Designing a minibinder against leucine-responsive regulatory protein

The surface covered by the binder is a stretch of helix and a neighboring beta strand on leucine-responsive regulatory protein from Alphaproteobacteria. The 83-residue binder rests its first helix on this patch and pairs its first strand with the target's strand. All structures and outcomes here come from a computational model and have not been checked by experiment.

Target sequence: MPVKEVANKVGLSTTPCWSRIQKLQELGIIKKKTAVLDPEKLGFTNRVFIFIKTNQHKKEWADLFKKYILKQKQVIGLYRISGTYDYLINVLAKDINDFDKFYQNLIENIEIFDVSSSFVMEVMKENTEIPIGDEL

Starting binder: ESLLARIMELVFEVLKEKGYRFLAEFTHKRDEDGDPIIEVSVAIFDPDGDSDEPIEVASVVLDLAGRSDDEIEAELREFLESL

Folding the sequences together gives this model.
């Protein structure tokens, strides 16, 4: 049975990826313990949250922005948010110069009204697994 | 090296040398007259505390128009040394 067929059979069709992993663990197909990658051991030492405020509210801009951001290998998260800013981008960079290259390319390719970058100075908790299903 | 990179490096260099546990935000925007600015915001935390609240929050607005990178960097250093 293909992996996709097994996932569909256990009710993972529209569920987030983490729910599919949990179901596979419950079926004994994979182990429950999942390794969390340490970005610092992979050469990324700076975690940056970039808040984007746009004055462009057309679908065309949003589609281009999303398409551009999703192509960037350094981006590990892209979120549309409420409040003062419109989008949040989670970026990994090797160092400040590497981040600056990302930033300069961003502002050269996407029309942005305000950009705020917040550097993570300490990771106090980070988990790529989301508790779902029976454990909620 | 861009001005933003020099600004970020200076912030991290000075605050790390002071031994602070901190967050830094760098906001590139325009002021009321449309001139480009970079706002640097710093939150400093108790190195031994468990609180999520900073013990100090401070910011400086660096006006970029008509100024050399060295002038901007000197203003930033003065701000950081005051923390």
């Amino acid at each position: 049975m293909p992996v996709k067929e097994v996932a569909n059979k256990v009710g993972l069709s529209t569920t987030p990826c983490w729910s599919r992993i949990q179901k596979l663990q419950e079926l004994g197909i994979i182990k429950k313990k999942t390794a969390v990658l340490d970005p610092e051991k992979l050469g990324f030492t700076n975690r940056v949250f970039i808040f984007i405020k746009t004055n462009q509210h057309k679908k065309e801009w949003a589609d281009l922005f999303k398409k551009y951001i999703l192509k960037q290998k350094q981006v590990i998260g892209l979120y549309r948010i409420s409040g003062t800013y419109d989008y949040l981008i989670n970026v990994l960079a090797k160092d400040i110069n590497d981040f600056d290259k990302f930033y300069q390319n961003l502002i050269e390719n996407i029309e942005i009204f305000d950009v705020s970058s917040s550097f993570v100075m300490e990771v106090m908790k980070e988990n790529t697994e989301i508790p779902i299903g029976d454990e909620l | 090296e861009s001005l933003l990179a020099r600004i970020m490096e200076l912030v991290f260099e000075v605050l790390k040398e002071k031994g602070y546990r901190f967050l830094a935000e760098f906001t590139h925007k325009r002021d009321e007259d449309g001139d480009p600015i970079i706002e640097v915001s710093v939150a400093i935390f108790d190195p031994d505390g468990d609180s999520d609240e900073p013990i100090e929050v401070a910011s400086v607005v660096l006006d970029l128009a008509g100024r050399s990178d060295d002038e901007i960097e000197a203003e930033l250093r003065e701000f950081l040394e005051s923390l």

Each trial mutates the current lead, initially the starting binder, and is compared with it.

Trial 1. Binder Phe26 lies against target Phe119 and forms a backbone hydrogen bond with target Ser117. What follows from mutating Phe26 to Leu?

Prediction: The variant ranks lower, and the model cannot place it reliably on the target. Leucine is hydrophobic too, but may not replace a broad ring beside Phe119.

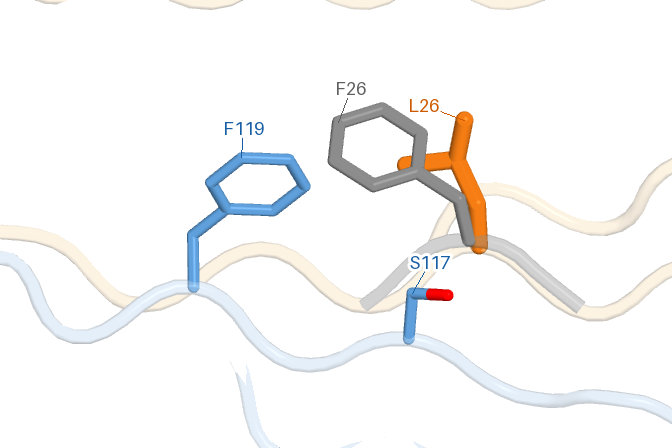
Phe26 to Leu, overlaid on the starting pose near Ser117 and Phe119, with the old side chain gray, the new one orange and target residues blue. In every panel, a dashed line is a polar contact in that particular model; the text follows the consensus of the predictions, so the two can differ.

Trial 2. Binder Phe12, on the first helix, touches target Ile96, Phe119 and Met121. How does Phe12 to Tyr fare?

Prediction: It is a poorer predicted binder, with no dependable docking position. The added hydroxyl probably fits badly among these nonpolar side chains.

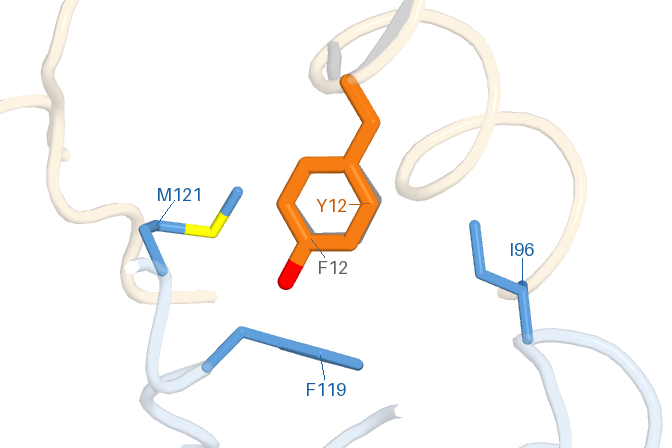
Phe12 to Tyr, overlaid on the starting pose near Ile96, Phe119 and Met121.

Trial 3. Binder Glu9, a turn earlier, leans on target Ile96. What does Glu9 to Tyr do?

Prediction: The mutation is neutral and is not kept. Tyrosine still meets Ile96 and now touches and hydrogen-bonds to target Asn97, apparently without net benefit.

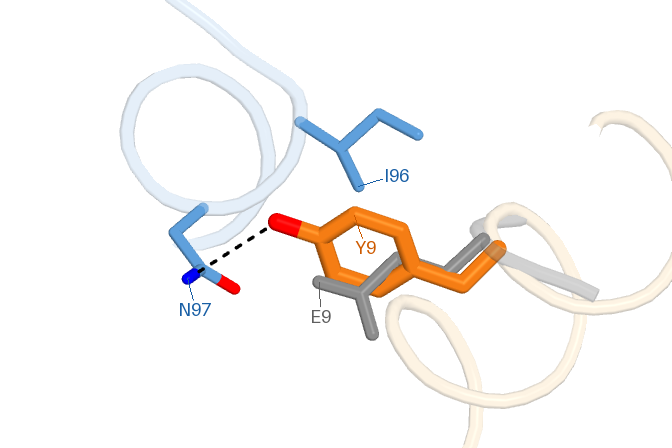
Glu9 to Tyr, with Ile96 and Asn97.

Trial 4. Binder Ala5 sits against target Asp100 in the helical stretch. What about Ala5 to Gln?

Prediction: Computed binding stays about level, so alanine remains. Glutamine keeps the Asp100 contact and reaches target Asn97 with a hydrogen bond, which may merely replace one to water.

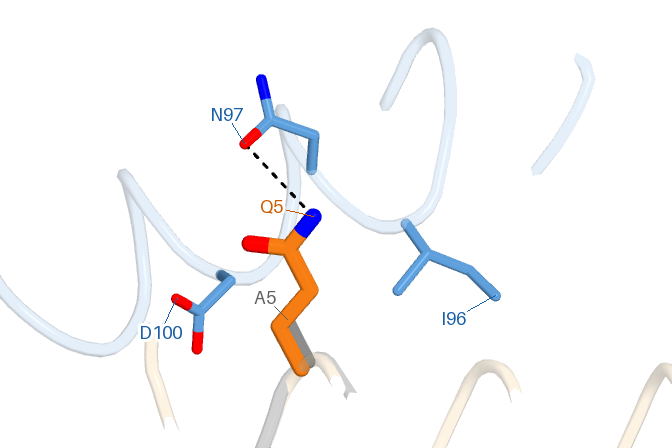
Ala5 to Gln, with Ile96, Asn97 and Asp100.

Trial 5. Binder Glu25, on the first strand, touches and hydrogen-bonds to target Ser118. What happens when the charge is reversed by Glu25 to Arg?

Prediction: Computed binding goes up, and this variant becomes the current lead. Arginine keeps the hydrogen bond but packs less against Ser118, so the contacts do not explain the gain.

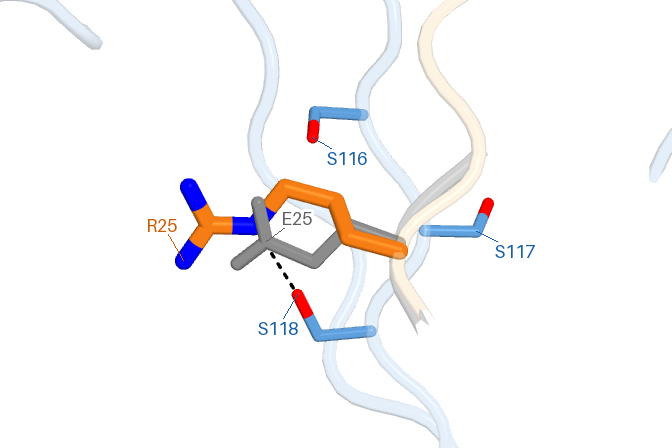
Glu25 to Arg, with Ser116, Ser117 and Ser118.

Trial 6. Binder Ser2, just before the first helix, hydrogen-bonds to target Asp100. What comes of Ser2 to Thr?

Prediction: The rank hardly moves, and serine stays. Threonine preserves the bond and also rests on target Asp100 and Gln104, seemingly too small an addition to matter.

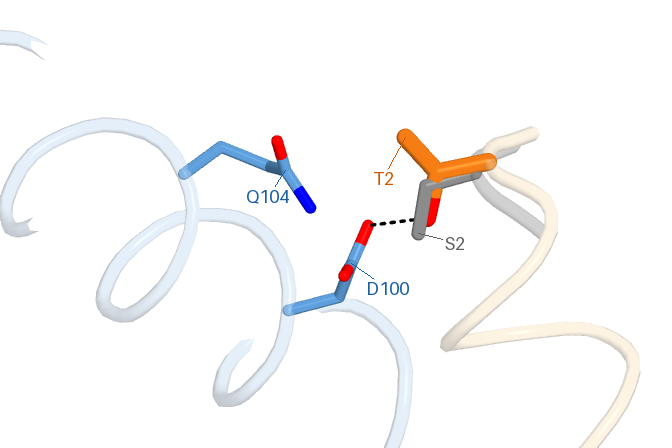
Ser2 to Thr, with Asp100 and Gln104.

Trial 7. Binder Arg21 forms a salt bridge with target Glu122, in the loop beyond the strand. How does Arg21 to Tyr compare?

Prediction: This mutation is expected to hurt. Tyrosine hydrogen-bonds to Glu122 but offers no opposite charge, and binder Leu23 loses touch with target Met121. Either loss could contribute.

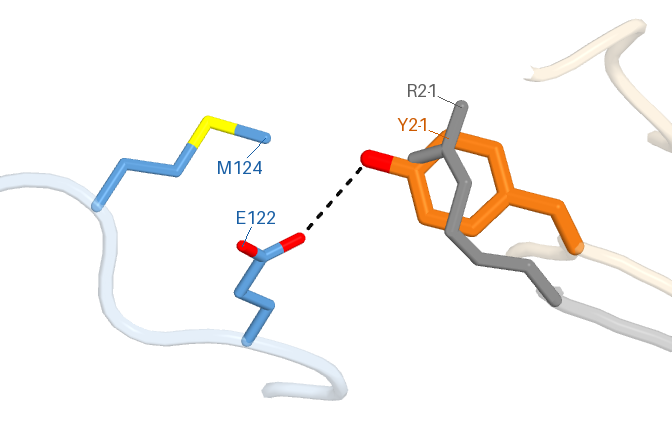
Arg21 to Tyr, with Glu122 and Met124.

Trial 8. Binder Ser2 bonds to target Asp100, Leu4 touches Tyr103, Phe12 meets Ile96, Phe119 and Met121, and Thr27 hydrogen-bonds to Ser116. What if Ser2 to Thr, Leu4 to Ala, Phe12 to Leu and Thr27 to Asp are combined?

Prediction: The combination ranks lower, and its placement is uncertain. Shrinking two hydrophobic side chains may leave gaps, but no single mutation can be blamed.

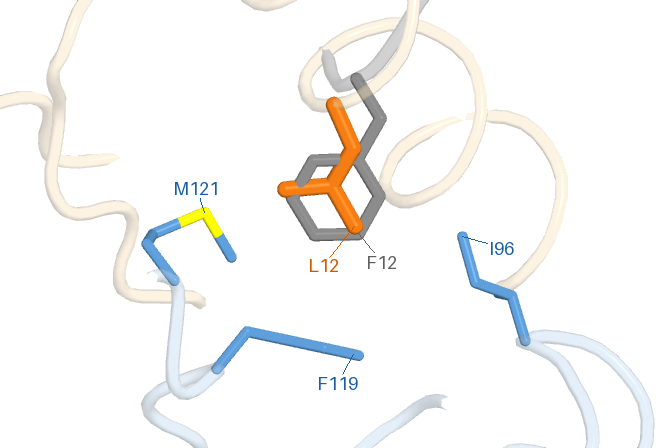
Phe12 to Leu, with Ile96, Phe119 and Met121.

Trial 9. Binder Leu4, at the start of the first helix, lies against target Tyr103. What is the effect of Leu4 to Phe?

Prediction: The mutation is beneficial in the model and joins the current lead. The ring touches target Phe99 as well as Tyr103, and binder Met8 gains contact with target Asp100. A larger aromatic side chain probably covers this aromatic patch more fully.

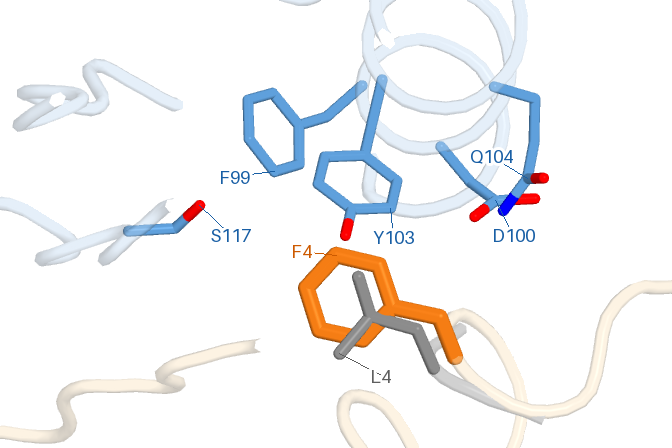
Leu4 to Phe, with Phe99, Asp100, Tyr103, Gln104 and Ser117.

Trial 10. Binder His28 rests on target Tyr103 and pairs through its backbone with target Val115. Where does His28 to Leu rank?

Prediction: It ranks far lower. Leucine retains both interactions, and binder Arg25 even gains contact with target Ser116, so the contacts leave the drop unexplained.

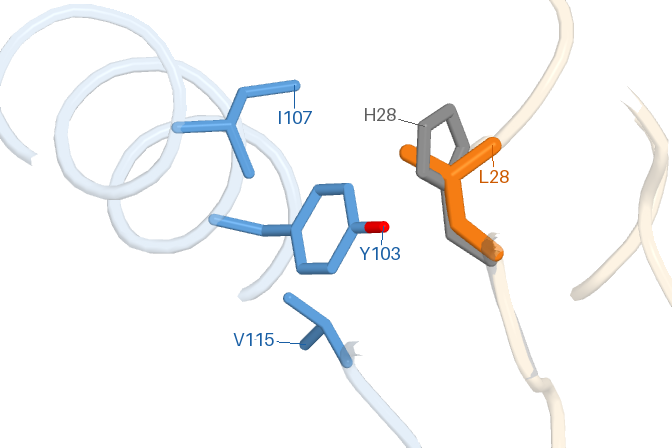
His28 to Leu, with Tyr103, Ile107 and Val115.

Trial 11. At the same position, beside target Tyr103 and Val115, what does His28 to Ile do?

Prediction: Computed binding goes down. Both interactions persist, although binder Met8 parts from target Asp100. Histidine's flat, polar ring may suit Tyr103 better than either aliphatic side chain.

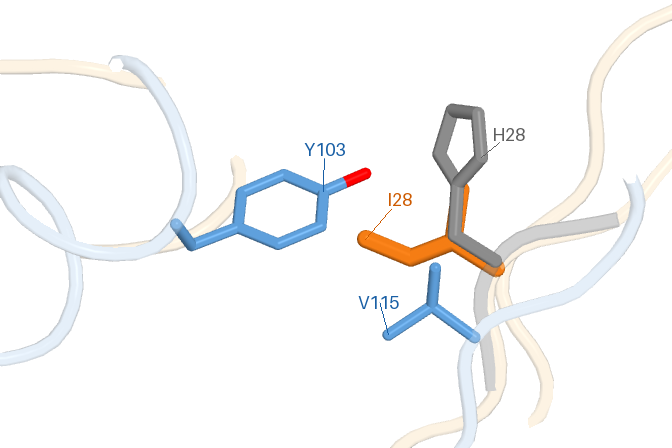
His28 to Ile, with Tyr103 and Val115.

Trial 12. Binder Ser2 and Ala5 meet target Asp100, Leu23 touches target Met121, and Asp50, in a loop, has no lasting target contact. How do Ser2 to Thr, Ala5 to Leu, Leu23 to Ala and Asp50 to Lys perform together?

Prediction: The result is a better predicted binder, and all four mutations enter the current lead. Thr2 keeps its hydrogen bond and rests on target Asp100 and Gln104, while Leu5 spans target Ile96, Asn97 and Asp100. Ala23 still touches Met121, which now meets binder Arg21 and Phe45 but no longer Phe22. Binder Glu9 leaves Ile96, and Lys50 makes no lasting contact. Fuller coverage of the target helix may help, but the credit belongs to the set; Ser2 to Thr alone was neutral earlier.

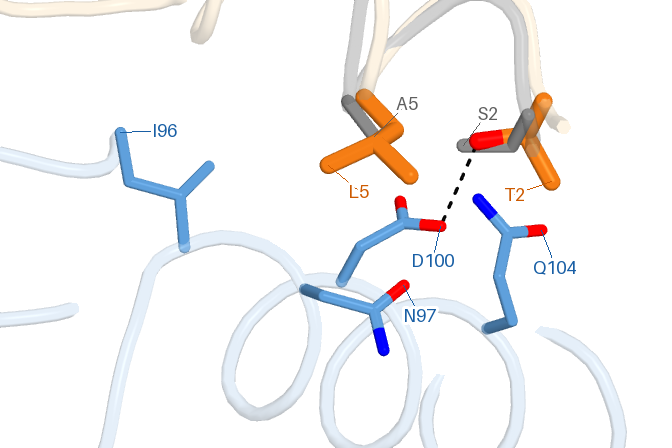
Ala5 to Leu and Ser2 to Thr, with Ile96, Asn97, Asp100 and Gln104.

Trial 13. In the current lead, binder His28 hydrogen-bonds to target Tyr103 besides touching it and pairing with Val115. What does His28 to Leu do in this setting?

Prediction: It again ranks lower. Packing and backbone pairing survive, but the bond to Tyr103 disappears. That loss cannot be the whole reason, since leucine also ranked lower against a lead without the bond.

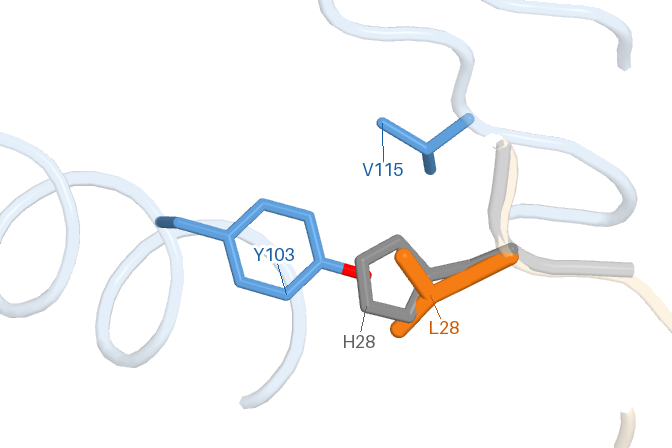
His28 to Leu, with Tyr103 and Val115.

Trial 14. Binder Leu5 covers target Ile96, Asn97 and Asp100, Phe26 meets Ser117 and Phe119, His28 meets Tyr103 and Val115, and Arg30 grazes Asp114. What follows from Leu5 to Val, Phe26 to Val, His28 to Glu and Arg30 to Gln?

Prediction: Computed binding falls steeply, and no reliable arrangement emerges. Removing the rings at 26 and 28 is a plausible cause given earlier trials, though the effects cannot be separated.

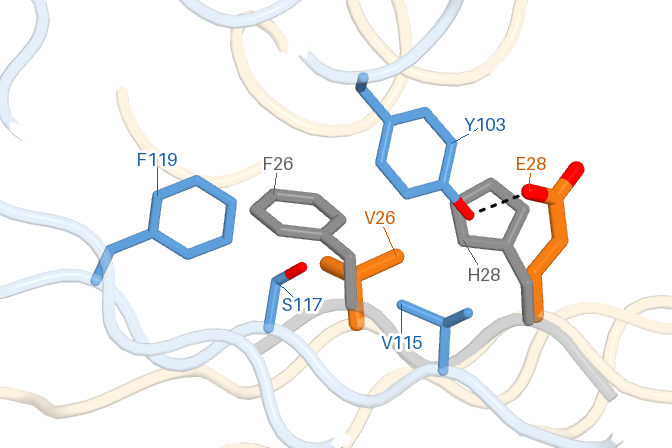
His28 to Glu and Phe26 to Val, with Tyr103, Val115, Ser117 and Phe119.

Trial 15. Binder Met8 touches target Ile96, Phe99, Asp100 and Phe119, while Arg21 lies on Met121, Phe26 on Phe119 and Lys29 on Asp114. What about Met8 to Val, Arg21 to Met, Phe26 to Leu and Lys29 to Val together?

Prediction: The set is strongly deleterious in the model, which cannot settle on a docking position. Phe26 to Leu already ranked lower alone, and valine probably lacks methionine's reach, but each mutation's share is unknown.

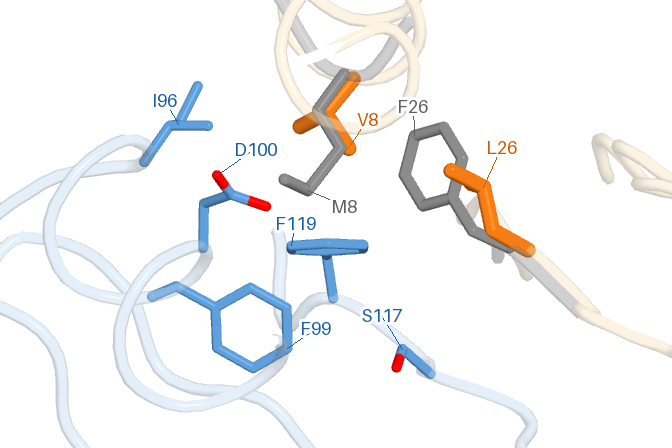
Met8 to Val and Phe26 to Leu, with Ile96, Phe99, Asp100, Ser117 and Phe119.

Trial 16. Binder Glu56, on the third strand, has no persistent contact with the target. What does Glu56 to Gln change?

Prediction: The rank is essentially unchanged, and glutamate stays. Glutamine also remains clear of the target, so this charge seems to matter little.

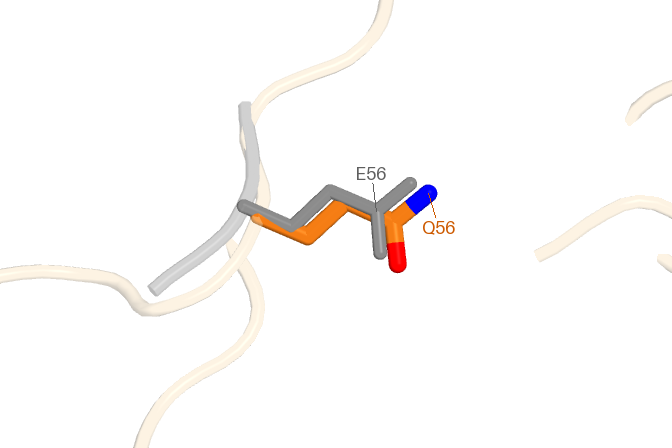
Glu56 to Gln, with no target residue close enough to draw.

Trial 17. Binder Lys29, just after His28, lies against target Asp114. How does Lys29 to Pro fare?

Prediction: It is a much poorer predicted binder. Proline only brushes Asp114. With no amide hydrogen and a constrained backbone, it probably distorts the pairing strand, and it also removes a positive charge beside an acidic residue.

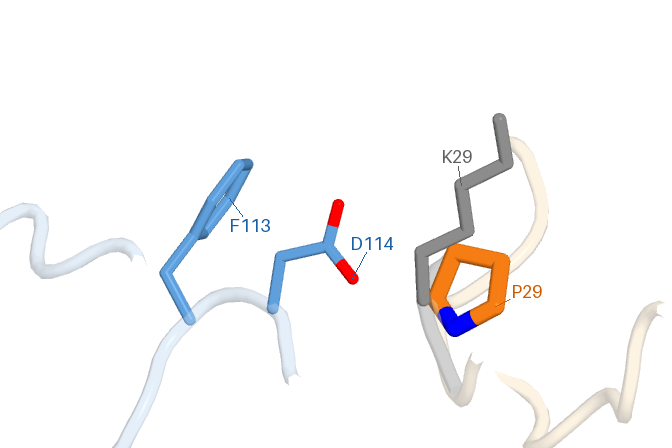
Lys29 to Pro, with Phe113 and Asp114.

The best design overall comes from trial 12. It carries Ser2 to Thr, Leu4 to Phe, Ala5 to Leu, Leu23 to Ala, Glu25 to Arg and Asp50 to Lys. It ranks far above the start, and its interface is predicted with confidence.

Final binder: ETLFLRIMELVFEVLKEKGYRFAARFTHKRDEDGDPIIEVSVAIFDPDGKSDEPIEVASVVLDLAGRSDDEIEAELREFLESL

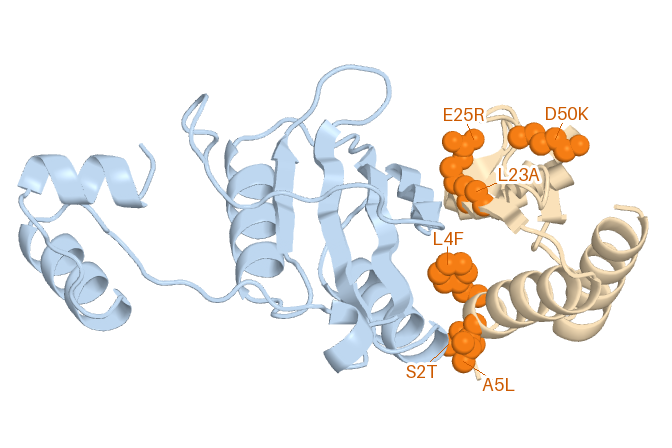
The final complex, with the target pale blue, the binder pale orange and side chains that differ from the start as orange spheres.

For this target, the predictions favor a hydrophobic helix face beside an intact pairing strand. On the binder's helix, they favor Phe4 against target Phe99 and Tyr103, and Phe12 against target Ile96 and Phe119. Met8 lies between them, and Leu5 covers the target helix, though neither was tested in isolation.

On the strand, binder Ala24, Phe26 and His28 pair through their backbones with target Phe119, Ser117 and Val115. The predictions favor phenylalanine at 26, histidine at 28, arginine over glutamate at 25, and arginine over tyrosine at 21. They argue against a hydroxyl on the ring at 12, leucine at 26, aliphatic side chains at 28 and proline at 29. Extra hydrogen bonds to target Asn97 bring no predicted gain on their own.